Target, DUF370 domain-containing protein: MSLRIPKERKQVLIYTKNHRIEGEIYLVADSKVADELNVRAREFIAVTNAQIYSTHGDTLLHTSDFVTVSKHAIEVLIEQDVSAE

Starting antibody Fv, numbered sequentially along each chain: VH: DVQLQESGPSLVKPSQTLSLTCSVTGDSIRRSSNSWIRKFPGNRLEYMGYVSPWGTLNYNPSLKSRISITRDTSKNQYYLDLNSVTTEDTATYYCANYNHKYWGQGTLVTVSA VL: DIVLTQSPATLSVTPGNSVSLSCRASQSVLSSLHWYQQKSHESPRLLIKAASTLLSGIPSRFSGSGSGTDFTLSINSVETEDFGMYFCQQLGSGPFTFGGGTKLEIK

This is the structural model for those sequences.
Amino acid sequence: MSLRIPKERKQVLIYTKNHRIEGEIYLVADSKVADELNVRAREFIAVTNAQIYSTHGDTLLHTSDFVTVSKHAIEVLIEQDVSAE
Amino acid sequence: DVQLQESGPSLVKPSQTLSLTCSVTGDSIRRSSNSWIRKFPGNRLEYMGYVSPWGTLNYNPSLKSRISITRDTSKNQYYLDLNSVTTEDTATYYCANYNHKYWGQGTLVTVSA
Amino acid sequence: DIVLTQSPATLSVTPGNSVSLSCRASQSVLSSLHWYQQKSHESPRLLIKAASTLLSGIPSRFSGSGSGTDFTLSINSVETEDFGMYFCQQLGSGPFTFGGGTKLEIK
Repeated sequence: MSLRIPKERKQVLIYTKNHRIEGEIYLVADSKVADELNVRAREFIAVTNAQIYSTHGDTLLHTSDFVTVSKHAIEVLIEQDVSAE
Repeated sequence: DVQLQESGPSLVKPSQTLSLTCSVTGDSIRRSSNSWIRKFPGNRLEYMGYVSPWGTLNYNPSLKSRISITRDTSKNQYYLDLNSVTTEDTATYYCANYNHKYWGQGTLVTVSA
Repeated sequence: DIVLTQSPATLSVTPGNSVSLSCRASQSVLSSLHWYQQKSHESPRLLIKAASTLLSGIPSRFSGSGSGTDFTLSINSVETEDFGMYFCQQLGSGPFTFGGGTKLEIK
């Protein structure tokens, strides 16, 4: 009954209009971030171990173990290309 | 498991640059922020700075003019350079990652003429 | 910089009794506060992250509570291996400052 779908922790860099967010998301293994963002039932994504900076510099505004980010606020999301080790 | 190990000189003369290496095994340094923390005599801890997985640097403002944190991902190492040291920089230096979940064993650096 | 004030500076306790250690921040850090234990000649050991999340491998007699500016580390039924220094650290705003520590010692 309980099916375990493998998930991977990925480092991401997110730009919104006024913020740059560095942190982690969990994705199903081998899935693309775009597929997870296109799930209409979830309007927010969870970013863990997050650092929030102003968009135009490296001023650290806040850090948090967990933040919720509106998918509609994301202008660009970059995932780190890190081979599994 | 992730392991960190500090290395470098144990004695540095005033006005010189203190240079330390953190060697990391068990995971890539690209997967977390990599920090330096020091502990002064008297049990006072000071956060020095980090380099993020994306190369973003964050330094303690009290050290900003003297500190440099760099990394070499091919060696899985990151580095601390602290310029123009004085005897007040005598401390045990630690490297840490994963929001300070993992720490090296620390290395005592004494600044003395 | 956010100042963290830990109290008391020294806490003497008989093993088996329970204690609470305080950390107060000069401004809100929400829940971005870590607790560490450091015994003599050892590196700091992360006990609790994000105010209340106990790390794997840490005994359940340790717990953390609080948010904003007032935080507490509780140890139920102190054991002899618990003696040492305890530090809080905020990760809400750079620089990530530490408290001055509380020494937990045998009474």

Every verdict on binding here came from a prediction, and the structures too were computed rather than measured.

## Trial 1

The starting design received heavy N58I and N99K with light L30F and S93Q. Heavy Asn58 had grazed target Leu60, heavy Asn99 had hydrogen-bonded to target Asn49, light Leu30 had rested against target His62, and light Ser93 had lacked a steady partner.

The variant was a better predicted binder and became the reference, the design on which later replacements were made. Heavy Ile58 lay against target Tyr53, Asp58, Thr59 and Leu60. Heavy Lys99 and light Phe30 kept their predecessors' contacts, light Gln93 brushed target Leu60 and Leu61, and light Ser32 lost its bond to the backbone of target Thr63. A branched hydrocarbon beside the target's tyrosine and leucine was the likeliest benefit, though it was not tested alone.

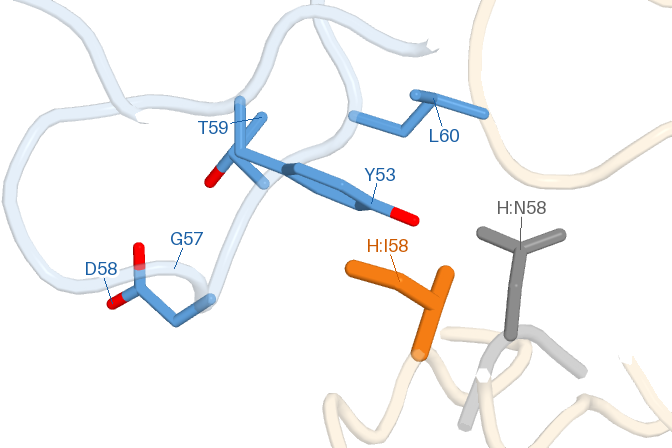
Heavy N58I, with the old side chain gray, the new one orange, and target Tyr53, Asp58, Thr59 and Leu60 blue. The close-ups each come from a single predicted structure, whose polar contacts are dashed; the discussion ignores those that don't recur across predictions.

## Trial 2

Heavy S28T was paired with heavy T56Y. Ser28 had made no lasting contact, whereas Thr56 had hydrogen-bonded to target Arg20 and Glu22 and leaned on Arg20 and Tyr53.

The modelled interaction became far weaker, and the reference stood. No reliable bound arrangement emerged. Tyrosine carries its hydroxyl much farther from the backbone than threonine does, so it may have missed both polar partners while crowding the site.

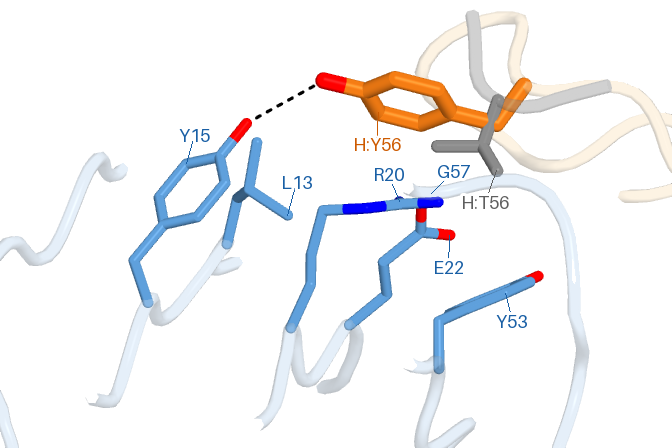
Heavy T56Y beside target Arg20, Glu22 and Tyr53.

## Trial 3

Heavy W54F came with light L91R and G92L. Heavy Trp54 had covered target Gln11, Val12, Leu13, Glu22, Ile78, Glu79 and Gln80, with a hydrogen bond to the Val12 backbone. The backbone of light Leu91 had bonded to target Thr63, and light Gly92 had skimmed target Leu61, His62 and Thr63.

These replacements were expected to enhance affinity, and all entered the reference. Heavy Phe54 covered the same patch without the hydrogen bond, and light Arg91 kept its backbone bond. Light Leu92 met target His62 and formed main-chain hydrogen bonds with target Thr63, which light Phe96 no longer touched. Firmer pairing along this target strand plausibly helped, although the smaller ring at heavy 54 may also have contributed.

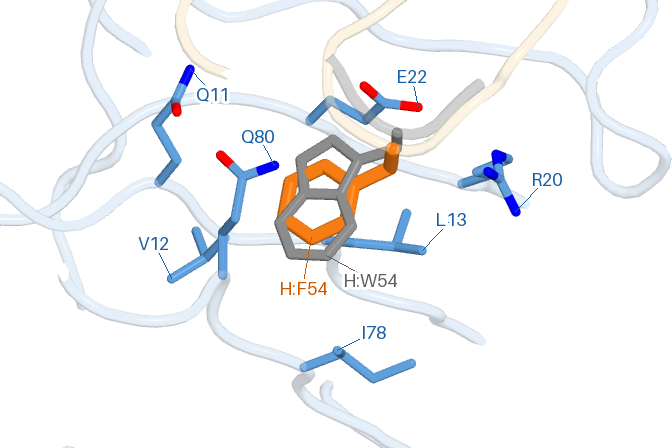
Heavy W54F among target Gln11, Val12, Leu13, Glu22, Ile78 and Gln80.

## Trial 4

The replacements were heavy R30S and S52G. Arg30 had bonded through its backbone to target Gln80, and Ser52 had hydrogen-bonded to target Glu22.

This poorer predicted binder was set aside. Heavy Ser30 preserved the backbone bond, but Gly52 had no steady contact, and heavy Arg31 lost its backbone bond to target Gln11. Removing a hydroxyl suited to the target's carboxylate was a probable cost.

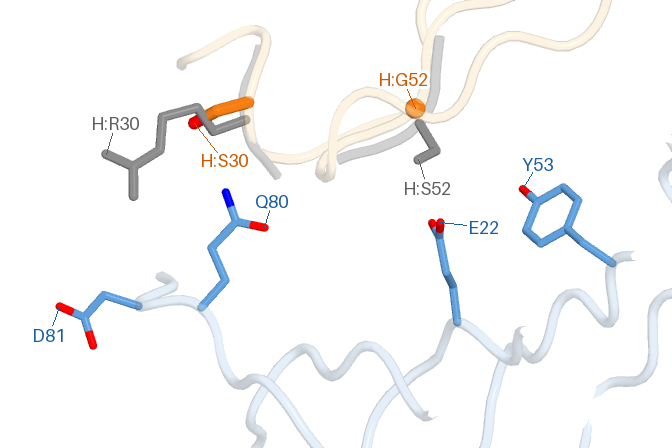
Heavy R30S and S52G with target Glu22, Tyr53, Gln80 and Asp81.

## Trial 5

Heavy F54Y and I58F were combined with light G94V. Heavy Phe54 had occupied the patch around target Leu13, and heavy Ile58 had contacted target Tyr53 and the Asp58 to Leu60 loop. Light Gly94 had paired backbone to backbone with target Leu60.

Predicted affinity fell sharply, so none was kept. The complex was too uncertain to read for contacts. Each replacement added bulk at a contact point, which made crowding a possible cause.

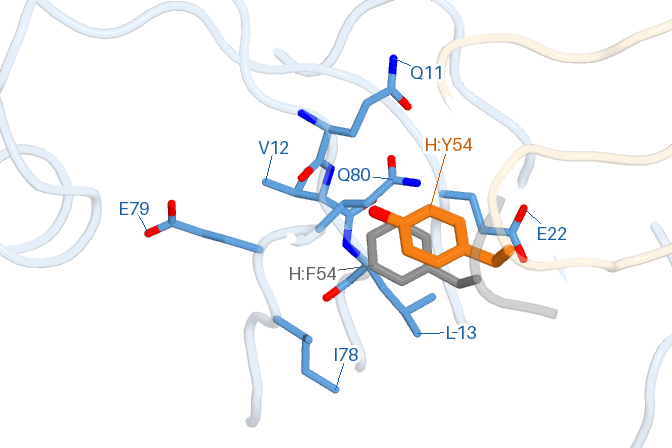
Heavy F54Y with target Gln11 to Leu13, Glu22 and Ile78 to Gln80.

## Trial 6

Heavy I58N, a return to the starting residue, accompanied light F96I. Both old side chains had touched target Leu60, and heavy Ile58 had also reached target Tyr53, Asp58 and Thr59.

The result was a much poorer predicted binder, and the reference held. Heavy Asn58 made only a hydrogen bond to the target Asp58 backbone, and light Ile96 found no stable partner. New contacts elsewhere, including heavy Tyr98 against target Gln51, evidently did not compensate. Target Leu60 appeared to need the nonpolar cover that both replacements removed.

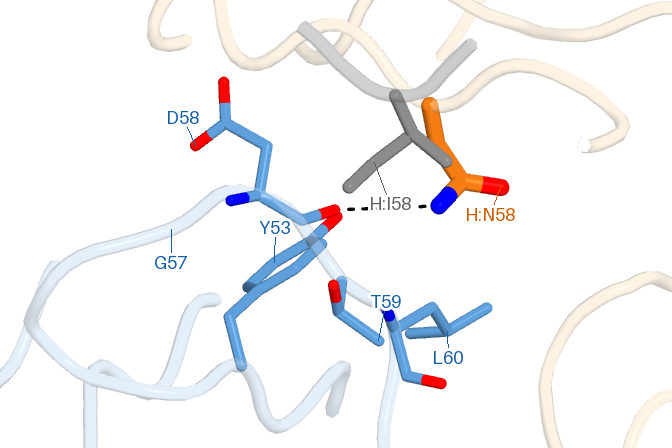
Heavy I58N near target Tyr53 and Gly57 to Leu60.

## Trial 7

The light chain took F30S, S32N, L55M and R91L. Phe30 had lain against target His62, Ser32 had grazed target Thr63, Leu55 had made no steady contact, and Arg91 had used its backbone to bond with target Thr63.

Expected affinity was essentially unchanged, and the reference was retained. Light Ser30 gave up the histidine contact, while the other replaced positions behaved as before. Heavy Arg31 gained a bond to the target Val82 backbone. These light side chains probably mattered little, although offsetting effects remained possible.

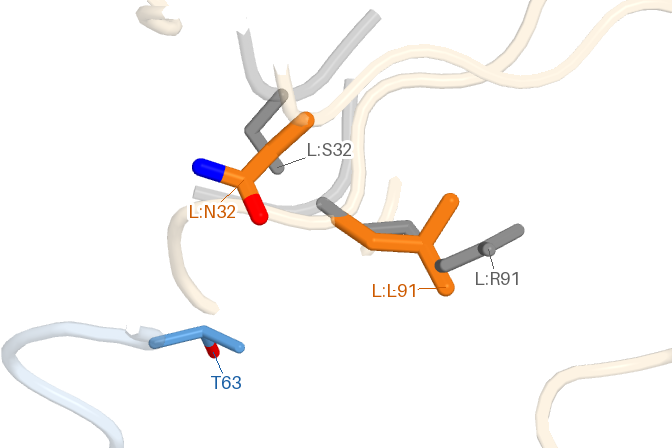
Light R91L and S32N beside target Thr63.

## Trial 8

The heavy chain received D27R, S52T, F54P and T56E. Asp27 had lacked a steady partner. Ser52, Phe54 and Thr56 had converged on target Glu22, with Phe54 also covering the target Leu13 patch and Thr56 bonding to target Arg20.

The set was expected to reduce affinity greatly and was dropped. The antibody could not be placed with confidence. Proline removed the aromatic surface, and the new glutamate may have been repelled by target Glu22.

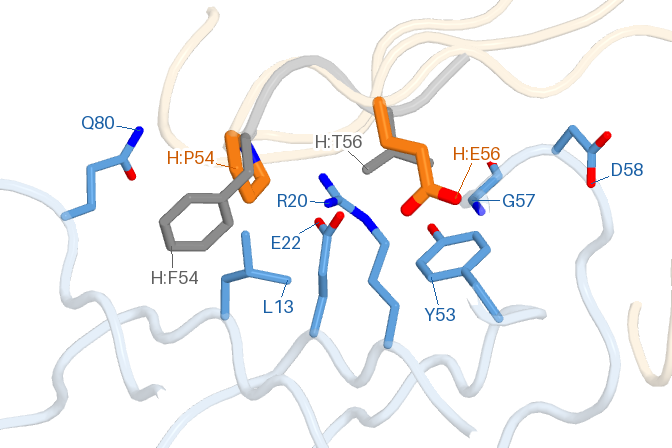
Heavy F54P and T56E, laid onto the earlier design's pose, with target Leu13, Arg20, Glu22 and Tyr53.

## Trial 9

Heavy D27E and L57A were tried with light F96Y. Heavy Asp27 had made no regular contact, heavy Leu57 had brushed target Gly57 and Asp58, and light Phe96 had pressed against target Leu60.

A far weaker modelled interaction left the reference in place. Without a dependable structure, contacts could not explain the loss. An added hydroxyl near the target leucine was one candidate, and altered support for the heavy loop was another.

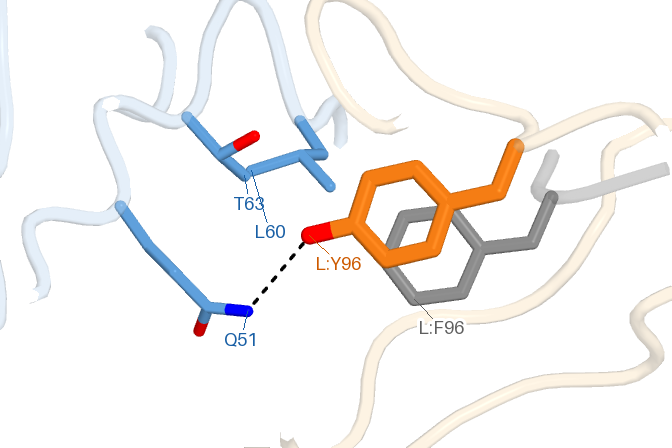
Light F96Y with target Gln51, Leu60 and Thr63.

## Trial 10

Heavy R30N joined heavy F54Y. The Arg30 backbone had bonded to target Gln80, and Phe54 had spanned the target strands carrying Leu13, Glu22 and Ile78.

The pair gave a much poorer predicted binder and was discarded. Heavy Tyr54 bonded to the target Val12 backbone but lost its packing against Gln11, Ile78 and Glu79. Heavy Asn30 merely grazed target Gln11, and heavy Arg31, Tyr50 and Pro53 also lost contacts. Tryptophan had made a Val12 bond while covering the whole patch, so the difficulty may have been the ring position needed to satisfy tyrosine's hydroxyl.

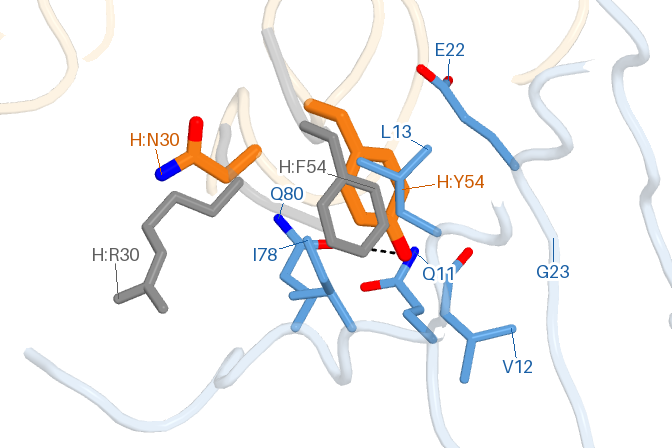
Heavy F54Y and R30N with target Gln11, Val12, Leu13, Ile78 and Gln80.

## Trial 11

Heavy D27H and T56A went in with light R91K and F96V. Heavy Asp27 had been without a steady contact, while heavy Thr56 had bonded to target Arg20 and Glu22. Light Arg91 had made its backbone bond to target Thr63, and light Phe96 had covered target Leu60.

Expected affinity dropped steeply, and nothing was carried forward. No trustworthy binding mode was found. The missing hydroxyl at heavy 56 and the shorter side chain at light 96 seemed the likeliest causes.

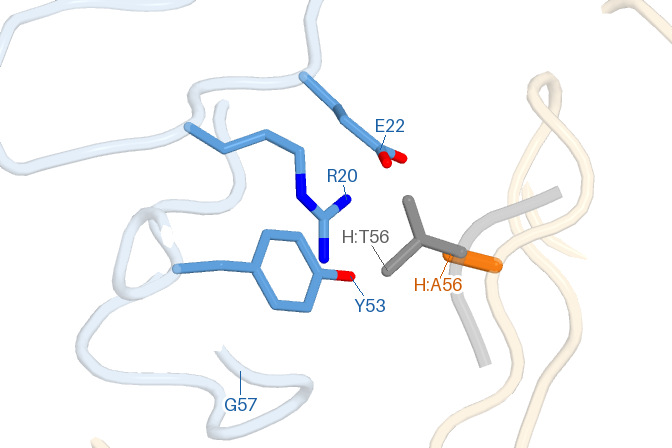
Heavy T56A facing target Arg20, Glu22, Tyr53 and Gly57.

## Trial 12

This trial combined heavy Y50R and F54Y with light L92F and G94P. Heavy Tyr50 had bonded to and rested on target Tyr53, and heavy Phe54 had filled the target Leu13 patch. Light Leu92 and Gly94 had paired with the backbones of target Thr63 and Leu60, respectively.

The modelled interaction grew much weaker, and the reference stayed. The bound geometry was unresolved. Proline lacks an amide hydrogen and restricts the backbone, so it could have disrupted the light-chain pairing, but any of the replacements might have contributed.

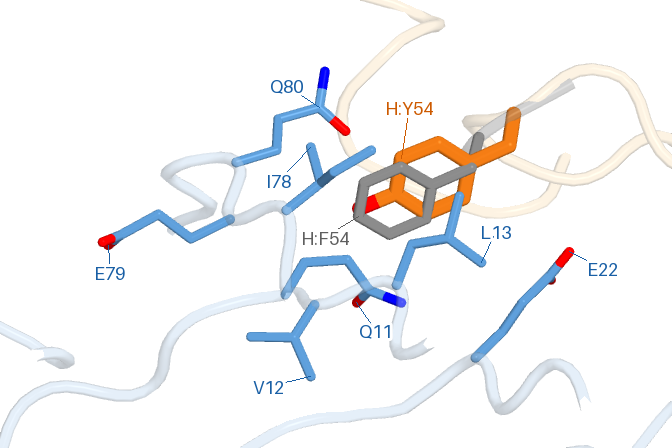
Heavy F54Y beside target Val12, Leu13, Glu22 and Ile78 to Gln80.

## Trial 13

Heavy S28H was paired with light S32N. Heavy Ser28 had lacked a lasting contact, and light Ser32 had only skimmed target Thr63.

A better predicted binder resulted and became the reference. Heavy His28 reached target Val82, light Asn32 stayed marginal, and heavy Pro53 eased away from target Gln11. The histidine ring probably helped by extending the interface, since light S32N added no contact and had also appeared in the neutral trial 7.

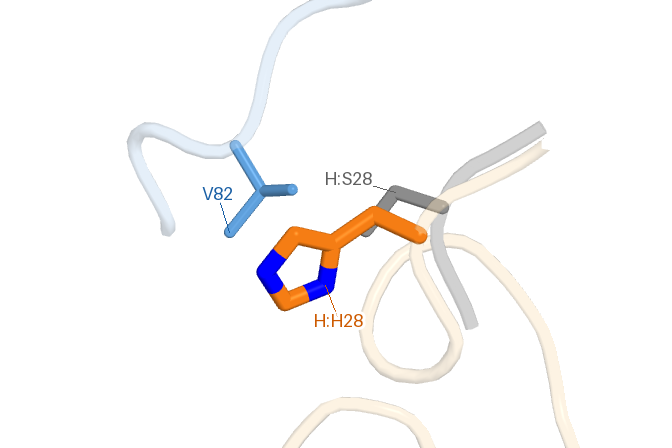
Heavy S28H next to target Val82.

## Trial 14

Heavy Y50M and T56V accompanied light R91Y and Q93W. Heavy Tyr50 had hydrogen-bonded to target Tyr53, and heavy Thr56 to target Arg20 and Glu22. Light Arg91 had held target Thr63 through its own backbone, and light Gln93 had brushed target Leu60 and Leu61.

Together they were expected to reduce affinity severely and were rejected. The prediction settled on no convincing complex. Valine resembles threonine in shape but lacks its hydroxyl, so lost hydrogen bonding was a reasonable suspect, alongside the other changes.

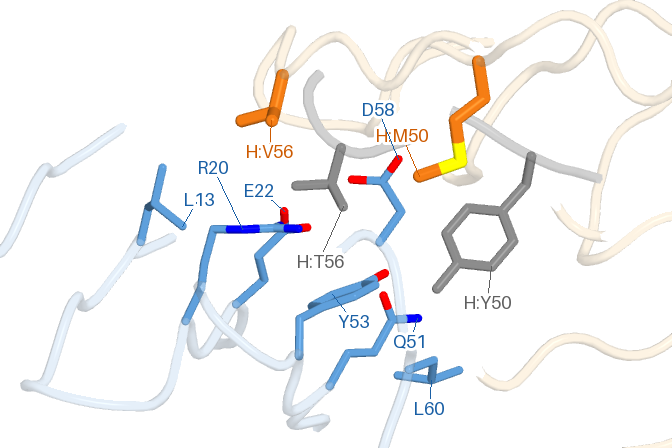
Heavy T56V and Y50M with target Arg20, Glu22, Tyr53 and Leu60.

## Trial 15

Heavy Y50F and P53G were made with light F96Y. Heavy Tyr50 had bonded to target Tyr53, heavy Pro53 had lightly touched target Gln11, Glu22 and Gln80, and light Phe96 had sat against target Leu60.

The modelled interaction weakened, leaving the reference unchanged. Heavy Phe50 traded its hydrogen bond for packing against target Tyr53 and Leu60, and the heavy Gly53 backbone bonded to target Gln80. Light Tyr96 kept target Leu60 and bonded to Gln51, while heavy Phe54 lost target Glu79. The missing tyrosine bond or a looser heavy loop may have outweighed the gains.

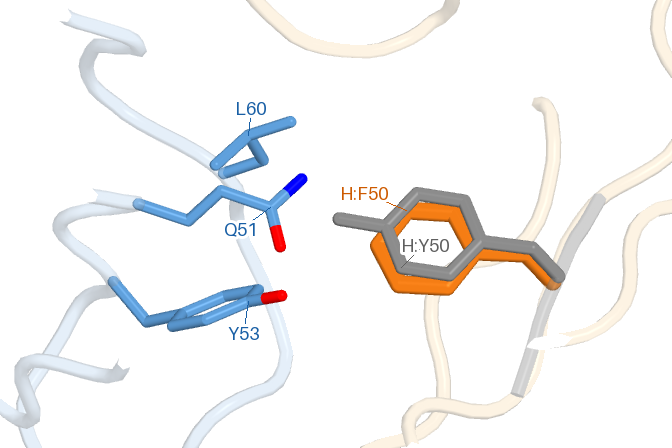
Heavy Y50F near target Gln51, Tyr53 and Leu60.

## Trial 16

Heavy F54Y was coupled with light F96L. The old rings had covered the target Leu13 patch and target Leu60, respectively.

The variant was a poorer predicted binder and was not adopted. Heavy Tyr54 again bonded to the target Val12 backbone while losing Ile78 and Glu79, and light Leu96 scarcely reached target Leu60. Heavy Arg30 and Arg31 also shed contacts. The resemblance to trial 10 suggested that the hydroxyl displaced the ring, though thinner cover of the leucine could also have mattered.

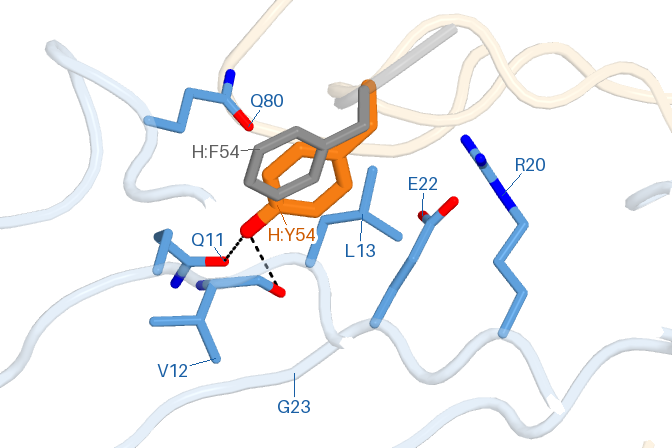
Heavy F54Y with target Gln11, Val12, Leu13, Glu22 and Gln80.

## Trial 17

The replacements were heavy T56M and L57D. Thr56 had bonded to target Arg20 and Glu22 and touched Tyr53, while Leu57 had grazed target Asp58.

Predicted affinity declined, and neither was kept. Heavy Met56 lay against target Leu13, Arg20, Tyr53 and Gly57 but made no hydrogen bonds. Heavy Asp57 brushed target Gly57 and Asp58, and heavy Ile58 lost target Leu60. Broader packing apparently could not replace the polar bonds, and the neighbouring aspartates may have repelled each other.

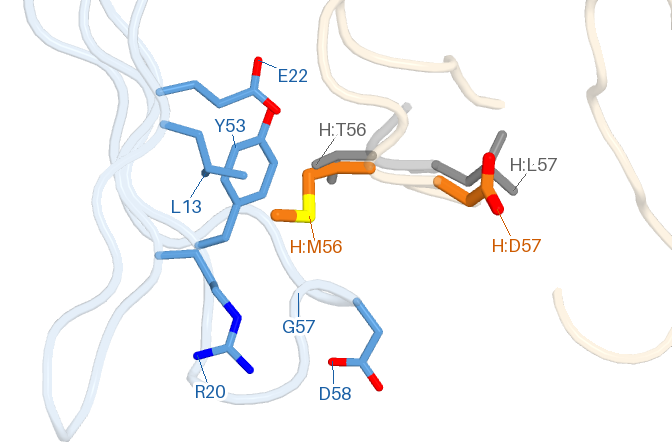
Heavy T56M and L57D with target Leu13, Arg20, Glu22, Tyr53 and Asp58.

## Final design

The best design was the reference from trial 13: VH: DVQLQESGPSLVKPSQTLSLTCSVTGDHIRRSSNSWIRKFPGNRLEYMGYVSPFGTLIYNPSLKSRISITRDTSKNQYYLDLNSVTTEDTATYYCANYKHKYWGQGTLVTVSA VL: DIVLTQSPATLSVTPGNSVSLSCRASQSVFSNLHWYQQKSHESPRLLIKAASTLLSGIPSRFSGSGSGTDFTLSINSVETEDFGMYFCQQRLQGPFTFGGGTKLEIK

It carried heavy S28H, W54F, N58I and N99K with light L30F, S32N, L91R, G92L and S93Q, and was a far better predicted binder than the start.

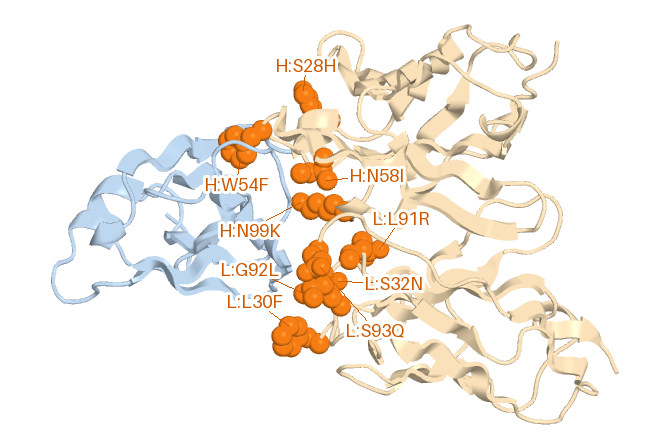
The whole final complex, with the target pale blue, the binder pale orange and side chains that differ from the start as orange spheres.

## What the predictions favored

Because replacements always came in groups, preferences at single positions remained inferences. The predictions favored nonpolar cover at two sites: phenylalanine at heavy 54 over the target strands around Leu13, and isoleucine at heavy 58 with phenylalanine at light 96 around target Leu60. They also favored hydroxyls at heavy Tyr50, Ser52 and Thr56 to serve the polar cluster of target Arg20, Glu22 and Tyr53.

Light Leu92 and Gly94 supplied backbone pairing with target Thr63 and Leu60, and heavy His28 added contact with target Val82. Light 30, 32, 55 and 91 appeared more tolerant. The predictions argued against tyrosine or proline at heavy 54, removing the hydroxyl at heavy 50 or 52, and every tested departure from heavy Thr56 and Ile58 or light Gly94 and Phe96.